# Substitutions in a nanobody designed against protein HRI1

Target, protein HRI1 from Microbotryomycetes: MQPLVSTRVSLAWPPAAPFEDTDTLVIQGRTGFFLDLRIFISGPRVGEIDWASAGVKTFLPDSTPENPKAVFDANIDSRRPPPNPSSPSPTDPPLPDEGSFTTLPNGDVLETGSMSNPDADGAVQPYEEVWRRFPVEEDVRVLILASEDGKAFIGRVGRWEVALKDATNSTPFLAWRRDQQEDGWAEIYLVGGEEARWQLPHLPDEVAGGVGDRVELGGRSWVIKENS

Starting nanobody (numbered sequentially, not by an antibody scheme): DVQLQASGGGSVQAGGSLRLSCVASQNVFIGAVLGWYRQVPGSQRERVALITVTVISYAGSVEGRFTISRDNAKNSIYLQMNNLKPEDSAVYYCRARRIDDYWGQGTQVTVSS

Predicted structure:
């Protein structure tokens, strides 16, 4: 897979007109690991997470270069509630998120599929998302770490960093995003205050090791998912 | 075409105050990553203040003295600068970024001893 960094230009639930009420960033490494952070920038929930997830993207068997089709298997997901002992979880895992992709004439990417619509009481509906890719060099540095329990991910693709930690019964979902600017890294979004900074340490410039090796960061052990 | 117009610069004695304003010709500030930057000739432009929907931050050299704010209804952001020092003298630029990256043309701040 090519590493990518993209933002969402619009979401539509046809036949309704497209809109965009978030600032969304998706970073993806070379092996299909992704981090997706969507922050409300308008409406009644400004500053809250609309949706955040991290996991593995896999191409479907009928995917082609002209019409890529992928499934997104989220290890962590802000829309999935933490286990509740009072309400037994279903035995089946949730269905993976699927999408079909088409390059538009202007270079943006149209994603189509069906997904749960939170604004329609969770009804599964067809959707259209338009994505814009930020330029990244072919040799861009990629670093993706996961906590040993798989409940937290920290990733860097070039000038963008995203960190996500799944909610527990005692802590909310935590997230931050940093962008590298002319004078260094700038914190762009922080959800969960100082606890997010404590639980999700910043990545060092480099780490030694390969996939499966461990790194000590912020007083805990992390597993390298990608270092390329 | 989006234009950001920065204003409110001028000359002031050390210890004084100025308020910078930046107005956009279109509604591009809602939800954007907003900031004030400054540059002295021959130096790299530096971030002074940043405001997003979740974060407000300042360069260490101005923290406690400068305050960034926004008024979405007026398509405006502001930088209140108190207790100004000669080292604050620079051209100040506003910036709005989301998908696109917009810069103001700058306003000169000159602080005399």
């Amino acid at each position: 897979m090519q590493p990518l960094v993209s933002t969402r230009v619009s979401l539509a639930w046809p036949p309704a007109a497209p809109f965009e009420d978030t600032d969304t960033l998706v970073i993806q490494g070379r092996t299909g690991f992704f981090l997706d952070l969507r922050i409300f920038i308008s409406g009644p929930r400004v500053g809250e997470i609309d949706w955040a997830s991290a996991g593995v993207k896999t191409f479907l068997p009928d995917s082609t270069p002209e019409n890529p089709k992928a499934v997104f298997d989220a290890n962590i997901d802000s829309r999935r509630p933490p286990p509740n002992p009072s309400s037994p979880s279903p035995t089946d895992p949730p269905l993976p998120d699927e999408g079909s992709f088409t390059t538009l004439p202007n270079g943006d990417v149209l994603e189509t599929g069906s997904m749960s619509n939170p604004d329609a009481d969770g009804a599964v509906q067809p959707y259209e998302e338009v994505w814009r890719r930020f330029p990244v060099e072919e040799d861009v540095r990629v670093l993706i770490l996961a906590s040993e329990d798989g409940k937290a991910f920290i990733g860097r693709v070039g000038r963008w960093e995203v960190a996500l930690k799944d909610a527990t019964n005692s802590t909310p979902f935590l997230a931050w995003r940093r962008d590298q600017q002319e004078d260094g890294w700038a914190e762009i979004y922080l959800v969960g205050g100082e606890e997010a900074r404590w639980q999700l340490p910043h990545l060092p410039d480099e780490v030694a090791g390969g996939v499966g090796d461990r790194v000590e960061l912020g007083g805990r052990s992390w597993v390298i998912k990608e270092n390329s | 075409d989006v234009q950001l117009q920065a204003s409110g610069g001028g000359s002031v004695q050390a210890g004084g105050s100025l308020r910078l304003s930046c107005v956009a010709s279109q509604n591009v500030f809602i939800g954007a990553v907003l900031g004030w930057y400054r540059q002295v000739p021959g130096s790299q432009r530096e971030r002074v203040a940043l405001i997003t929907v979740t974060v407000i931050s300042y360069a260490g050299s101005v923290e406690g003295r400068f305050t960034i704010s926004r008024d979405n209804a007026k398509n405006s952001i502001y930088l209140q600068m108190n207790n100004l020092k000669p080292e604050d003298s620079a051209v100040y630029y506003c910036r709005a970024r989301r998908i696109d990256d917009y810069w103001g043309q700058g306003t000169q701040v000159t602080v005399s001893s």

Every structure and binding outcome described here was computed rather than measured in an experiment.

## Round 1

The starting nanobody, as first parent, received V33M, T54Y and R95H. V33 in CDR1 rested against target I188. T54 in CDR2 lay against target G47 and Y189 and hydrogen-bonded to the L190 backbone, while R95 in CDR3 grazed target Q181 and E182.

With these substitutions, the binder's predicted hold loosened sharply. The variant could not be placed reliably on the target, and no single change could be blamed.

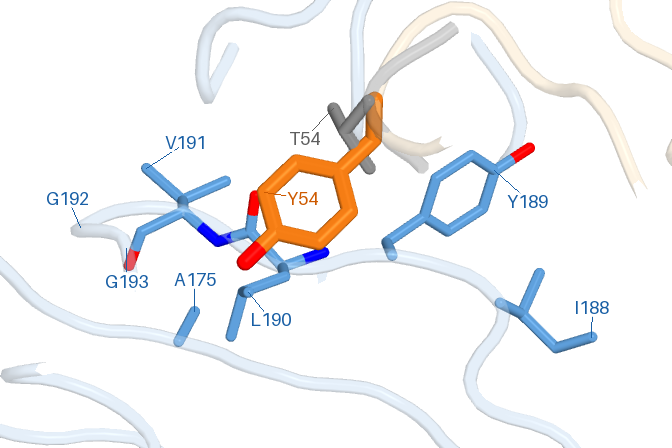
T54Y is laid onto the parent's pose, with the old side chain gray, the new one orange, and target residues including I188, Y189 and L190 blue. The close-ups each come from a single predicted structure, whose polar contacts are dashed; the text goes by what most predictions agree on, which may be fewer bonds.

## Round 2

T54Y was paired with R97M. In CDR3, R97 formed a salt bridge with target D179 but also sat near the similarly charged R177.

When the pair was modeled, the complex was greatly destabilized and had no dependable arrangement. Tyrosine, shared with round 1, may have been too bulky for a site where threonine approached the target backbone.

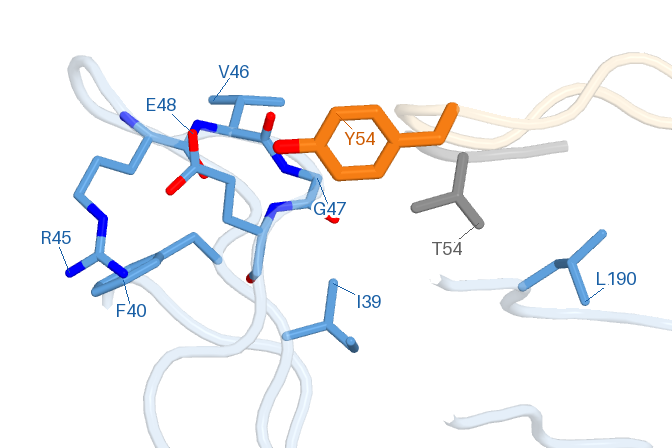
T54Y is overlaid on the parent's pose near target V46, G47 and L190.

## Round 3

I30F, V53H and R95K came together. Binder V53 nestled among target I41, V46, G47 and Y189, whereas I30 only brushed target I41, and R95 target Q181 and E182.

The variant's predicted binding fell far short of the parent's, and no credible complex emerged. A larger, polar histidine plausibly suited that hydrophobic patch poorly.

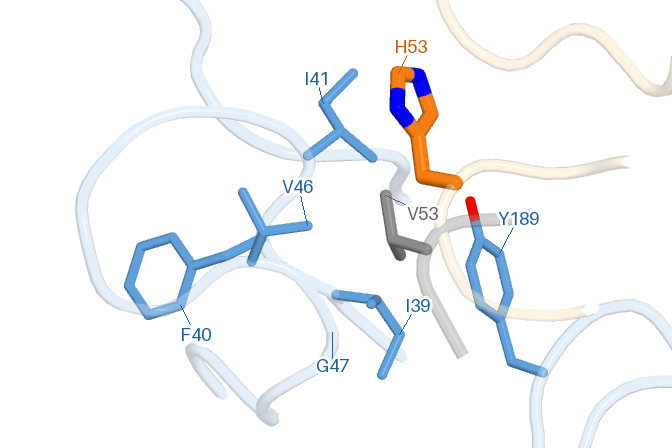
V53H is shown among target I41, V46, G47 and Y189.

## Round 4

Here G31S, R98N and I99P were examined. G31 skimmed target I41 and Y189, R98 hydrogen-bonded to the target's T22 backbone and leaned on I41, and I99 lay against target V9 and R132.

Predicted binding was essentially unaffected, and the parent was kept. S31 had no persistent contact, N98 just reached target I41, and P99 grazed target T7 and R132. New packing of binder A32 against target D23 may have offset these losses.

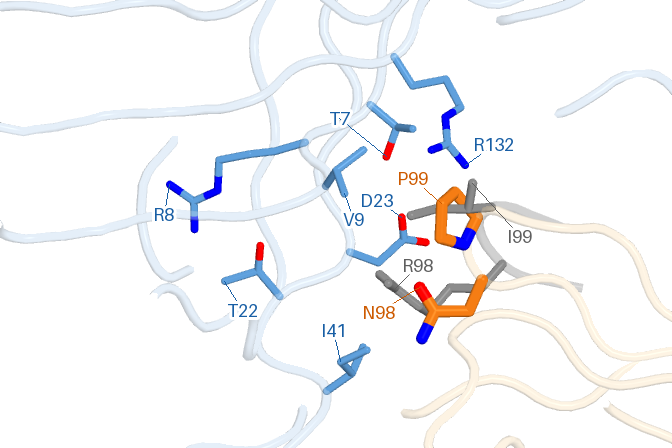
I99P and R98N appear with target T7, V9, T22, I41 and R132.

## Round 5

G31V and V55F enlarged two binder residues. G31 lay lightly against target I41 and Y189, and V55 against target E187 and Y189 more firmly.

The effect on predicted binding was a large reduction. No trustworthy structure resulted, though crowding at either site was a possible cause.

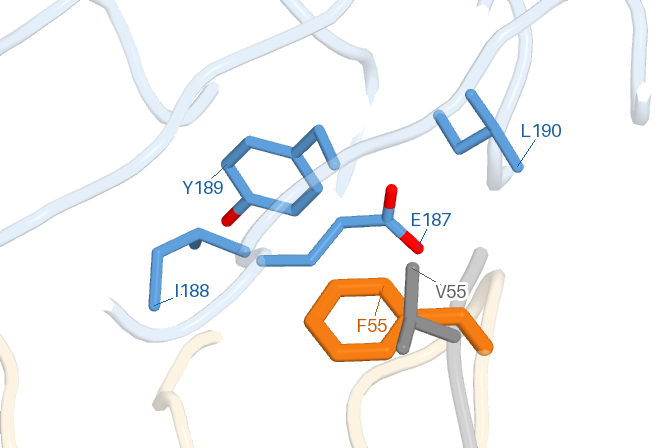
V55F is overlaid on the parent's pose beside target E187 and Y189.

## Round 6

I99P was combined with D100E. I99 contacted target V9 and R132, and binder D100 only just reached R132.

With this pair, the modeled hold loosened greatly, leaving the binder's position uncertain. Because I99P had been tolerated in round 4, the cause may have been D100E or the proline's different companions.

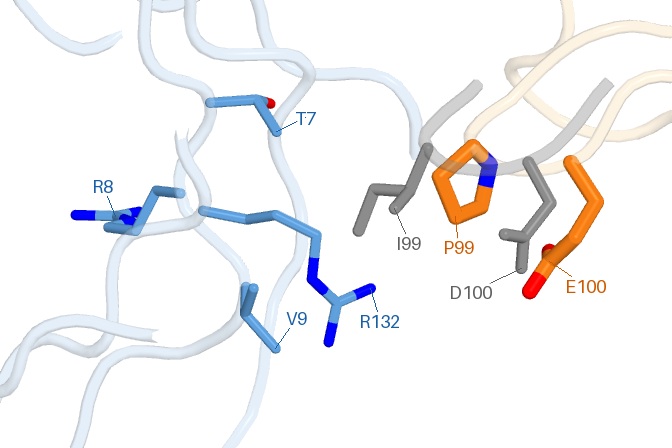
I99P and D100E are shown near target V9 and R132.

## Round 7

I30V, V53G and R95F revisited the positions of round 3, where only V53 was well packed, among target I41, V46, G47 and Y189.

When these were modeled, the complex was strongly destabilized, with no reliable placement. Glycine has no side chain and probably left the hydrophobic patch unfilled.

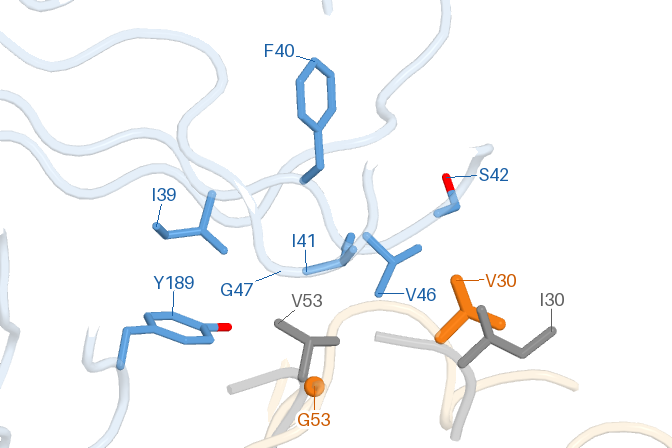
V53G and I30V are overlaid on the parent's pose near target I41, V46 and Y189.

## Round 8

I30V and L34V shortened two CDR1 side chains. I30 brushed target I41, and L34 had no lasting contact with the target.

The variant's predicted binding outperformed the parent's, and it became the new parent. Neither valine touched the target steadily, so the contacts did not explain the gain.

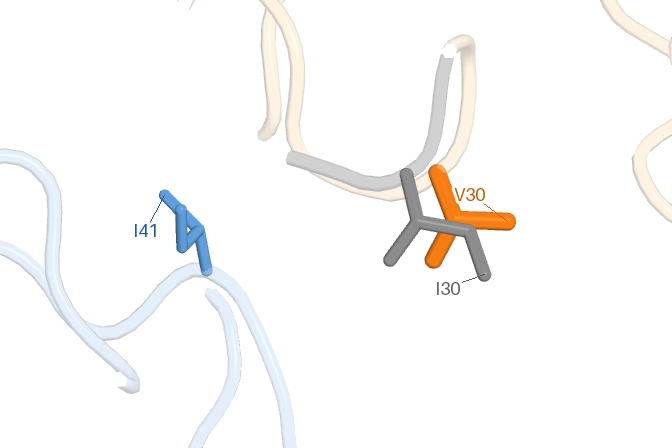
I30V is shown beside target I41.

## Round 9

Here G31I, T54Y and V55R were examined. All three original residues bordered target Y189, with T54 also bonding to the target's L190 backbone and V55 meeting target E187.

Predicted binding was severely diminished, and no convincing complex formed. Every variant carrying T54Y had fared this way, which suggested a poor fit, although it was never tested alone.

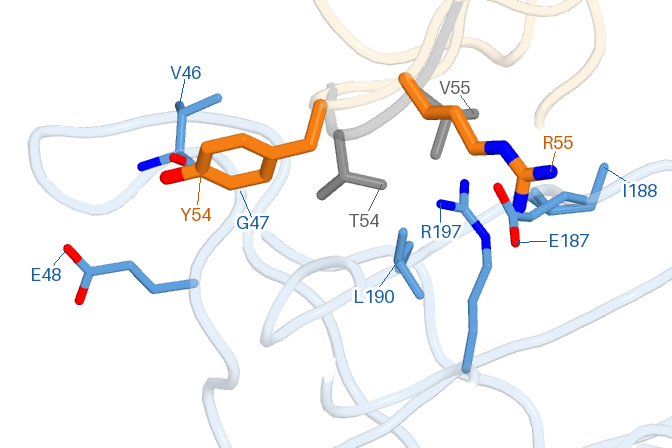
T54Y and V55R are overlaid on the parent's pose near target G47, E187 and L190.

## Round 10

G31V, L50M and V53I were introduced. In CDR2, L50 skimmed target A186, E187 and I188. G31 and V53 both adjoined target I41 and Y189.

Judged against the parent, the predicted effect was a steep reduction in binding. Without a dependable structure, even these modest hydrophobic changes could not be told apart.

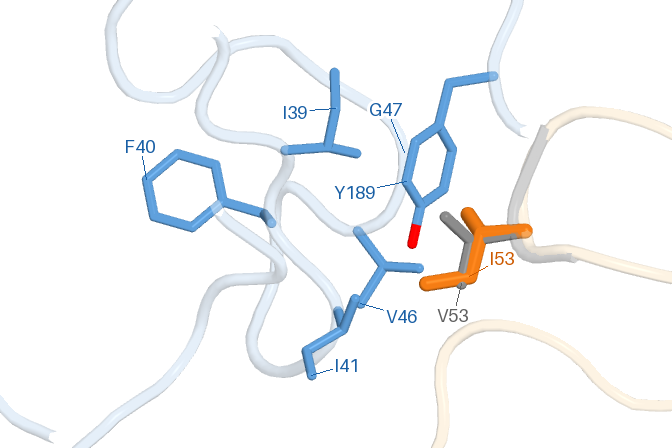
V53I is shown among target I41, V46, G47 and Y189.

## Round 11

V30I, V33S and R97E followed. V30 had no steady partner, V33 rested on target I188, and R97 sat near both target D179 and R177.

With these substitutions, the predicted hold tightened, and all three were carried forward. I30 grazed target I41, S33 grazed target I188, and E97 made no lasting contact. Binder D100 also lost a salt bridge to target R132. Relief of repulsion from target R177 may have outweighed the lost salt bridges, but no variant isolated that effect.

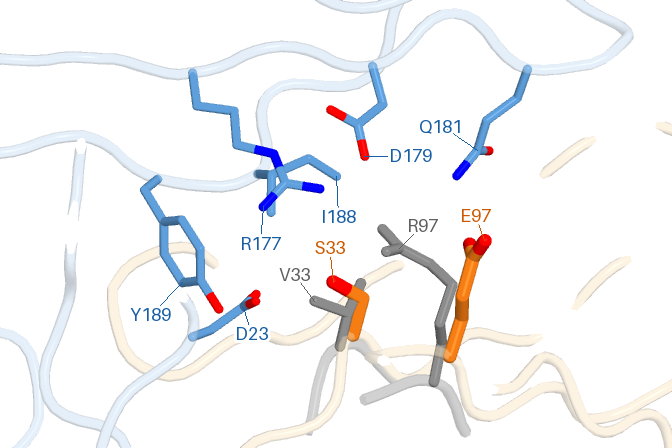
R97E and V33S appear with target R177, D179 and I188.

## Round 12

R95K and D100K altered CDR3 residues that lightly touched target Q181 and R132, respectively.

When they were modeled, the complex was markedly destabilized. K95 still brushed target Q181, while K100 had no steady contact. In the binder framework, Y37 lost its packing against target Q181, and Q44 and R47 lost hydrogen bonds to the target backbone at E182 and W185. Repulsion between K100 and target R132 may have shifted the binder.

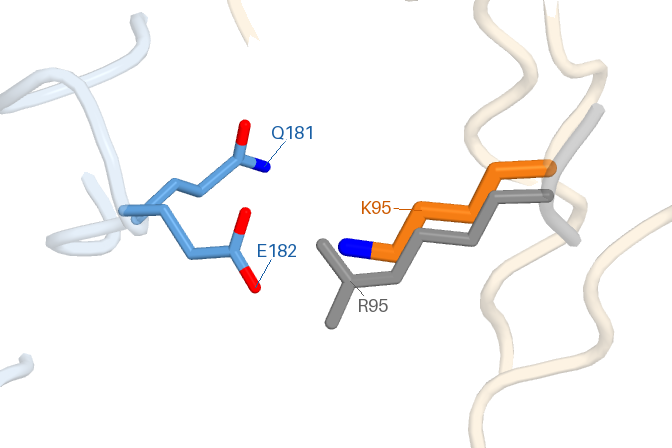
R95K is shown near target Q181 and E182.

## Round 13

G31S accompanied V53I. G31 skimmed target I41 and Y189, while V53 fitted against both of these plus V46 and G47.

The variant's predicted binding greatly underperformed the parent's. S31 had no stable contact, and I53 kept its packing with target I41 and V46 but not G47 or Y189. Since G31S had been tolerated in round 4, isoleucine was the likelier culprit, perhaps because one extra carbon spoiled a snug fit.

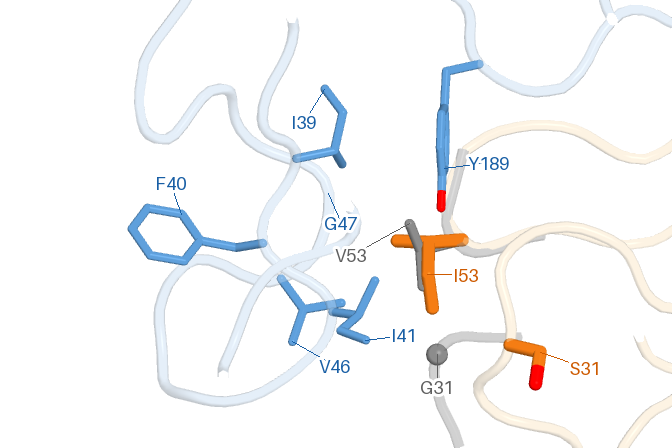
V53I and G31S appear with target I41, V46, G47 and Y189.

## Round 14

Here L50Y and I99V were examined. L50 lay loosely along target A186 to I188, and I99 pressed against target V9 and R132.

Predicted binding was much diminished. Y50 packed against target A186 and E187 and bonded to the E187 backbone, and binder R47 gained packing with target D183. However, V99 merely grazed target T7, R132 and F134. Binder Y37 lost packing with target Q181, while Q44 and R98 lost their bonds to target E182 and T22. Local gains apparently could not repay losses across the interface.

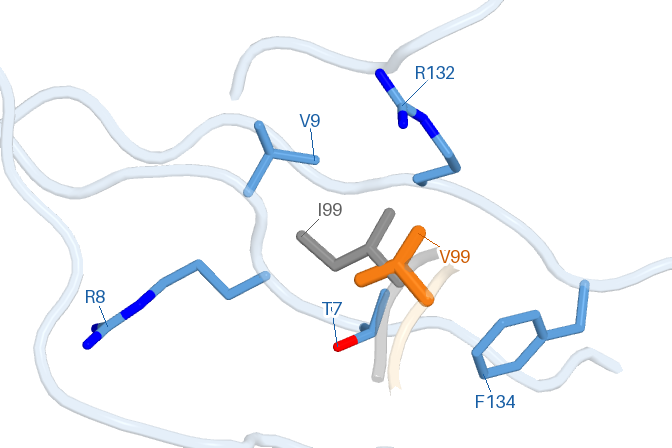
I99V is shown near target T7, V9, R132 and F134.

## Round 15

I30S and S33T changed CDR1 residues that brushed target I41 and I188, respectively.

The effect on predicted binding was an improvement, and this variant became the parent. S30 had no steady contact, and T33 still only grazed target I188. The contacts offered no explanation, though a change in loop shape was conceivable.

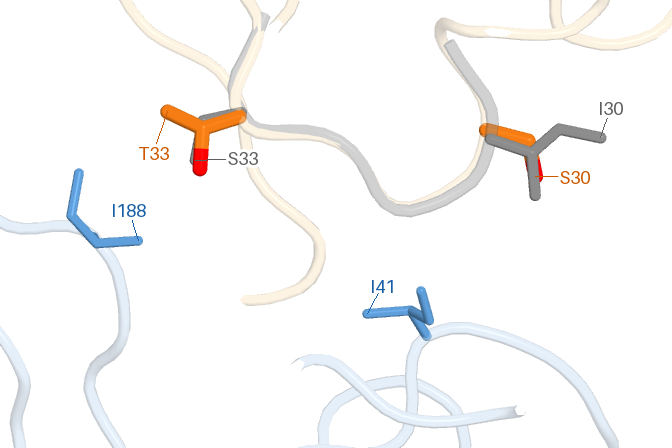
S33T and I30S appear with target I188 and I41.

## Round 16

V55A was paired with R98L. V55 rested on target E187 and Y189, while R98 bonded to the target's T22 backbone and lay against D23 and I41.

With this pair, the predicted hold loosened drastically, and the binder had no reliable position. Alanine offers less packing surface and leucine's side chain cannot hydrogen-bond, so either could have contributed.

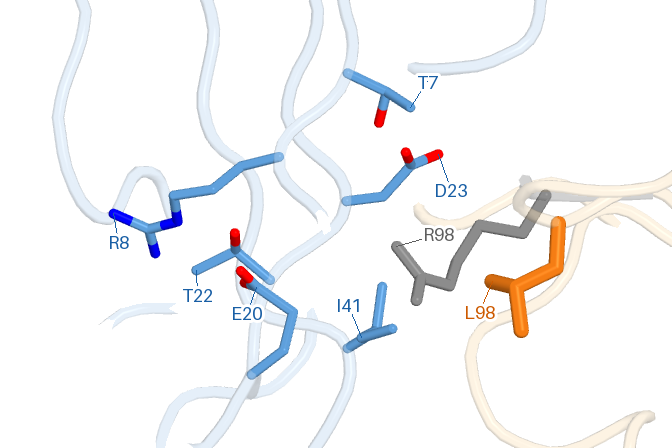
R98L is overlaid on the parent's pose near target T22, D23 and I41.

## Round 17

G31V, L50I and V55N were combined. G31 skimmed target I41 and Y189, L50 skimmed target Q181 and A186 to I188, and V55 rested on target E187 and Y189.

When they were modeled, the complex was destabilized, and the parent was retained. V31 grazed target I41, and I50 grazed target Q181, A186 and I188. N55 hydrogen-bonded to target E187 and the L190 backbone. At target Q181, binder R47 traded a hydrogen bond for packing and Y37 lost its packing, while binder Q44 lost its bond to target E182. The new polar bonds seemingly did not make up for the lost contacts.

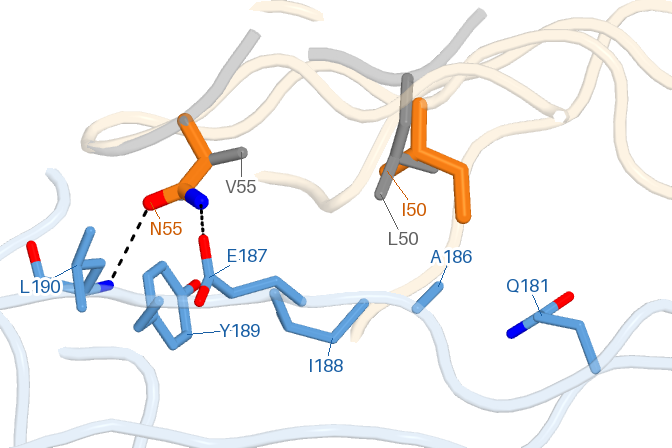
V55N and L50I appear with target Q181, E187, Y189 and L190.

## The resulting design

The best design came from round 15 and was predicted to bind far better than the start, from which it differed by I30S, V33T, L34V and R97E.

Final sequence: DVQLQASGGGSVQAGGSLRLSCVASQNVFSGATVGWYRQVPGSQRERVALITVTVISYAGSVEGRFTISRDNAKNSIYLQMNNLKPEDSAVYYCRAERIDDYWGQGTQVTVSS

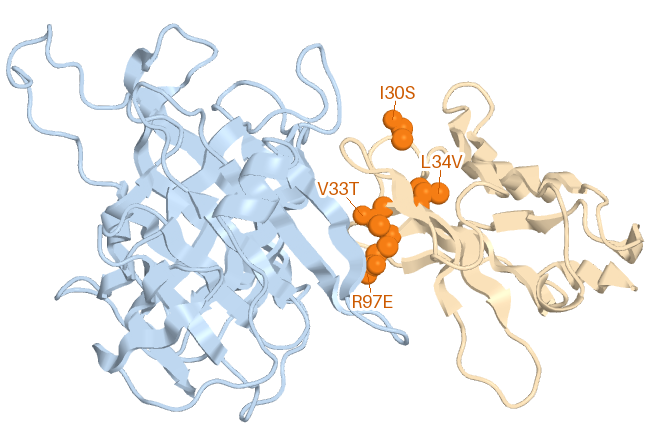
The whole final complex shows the target in pale blue and the binder in pale orange, with side chains that differ from the start as orange spheres.

## What this target wanted

The predictions favored compact, β-branched CDR2 residues along the target's E187 to L190 strand. Binder T52 and T54 hydrogen-bonded to its backbone at I188 and L190, V53 filled the patch of target I41, V46, G47 and Y189, and V55 covered target E187 and Y189.

They also favored keeping polar framework residues Y37, Q44 and R47 against target Q181 to A186, including the salt bridge from R47 to target D183. In CDR3, long, polar R98 engaged target T22, D23 and I41, and hydrophobic I99 met target V9 and R132, although one variant replaced both without clear cost.

Predicted gains came from combined changes at binder positions 30, 33, 34 and 97, ending with small CDR1 side chains and no positive charge at 97 near target R177. The changes to avoid were chiefly at binder positions 53 to 55: every variant that made them larger, smaller or more polar fared worse in the predictions, as did every variant replacing binder R95 or D100, always alongside other substitutions.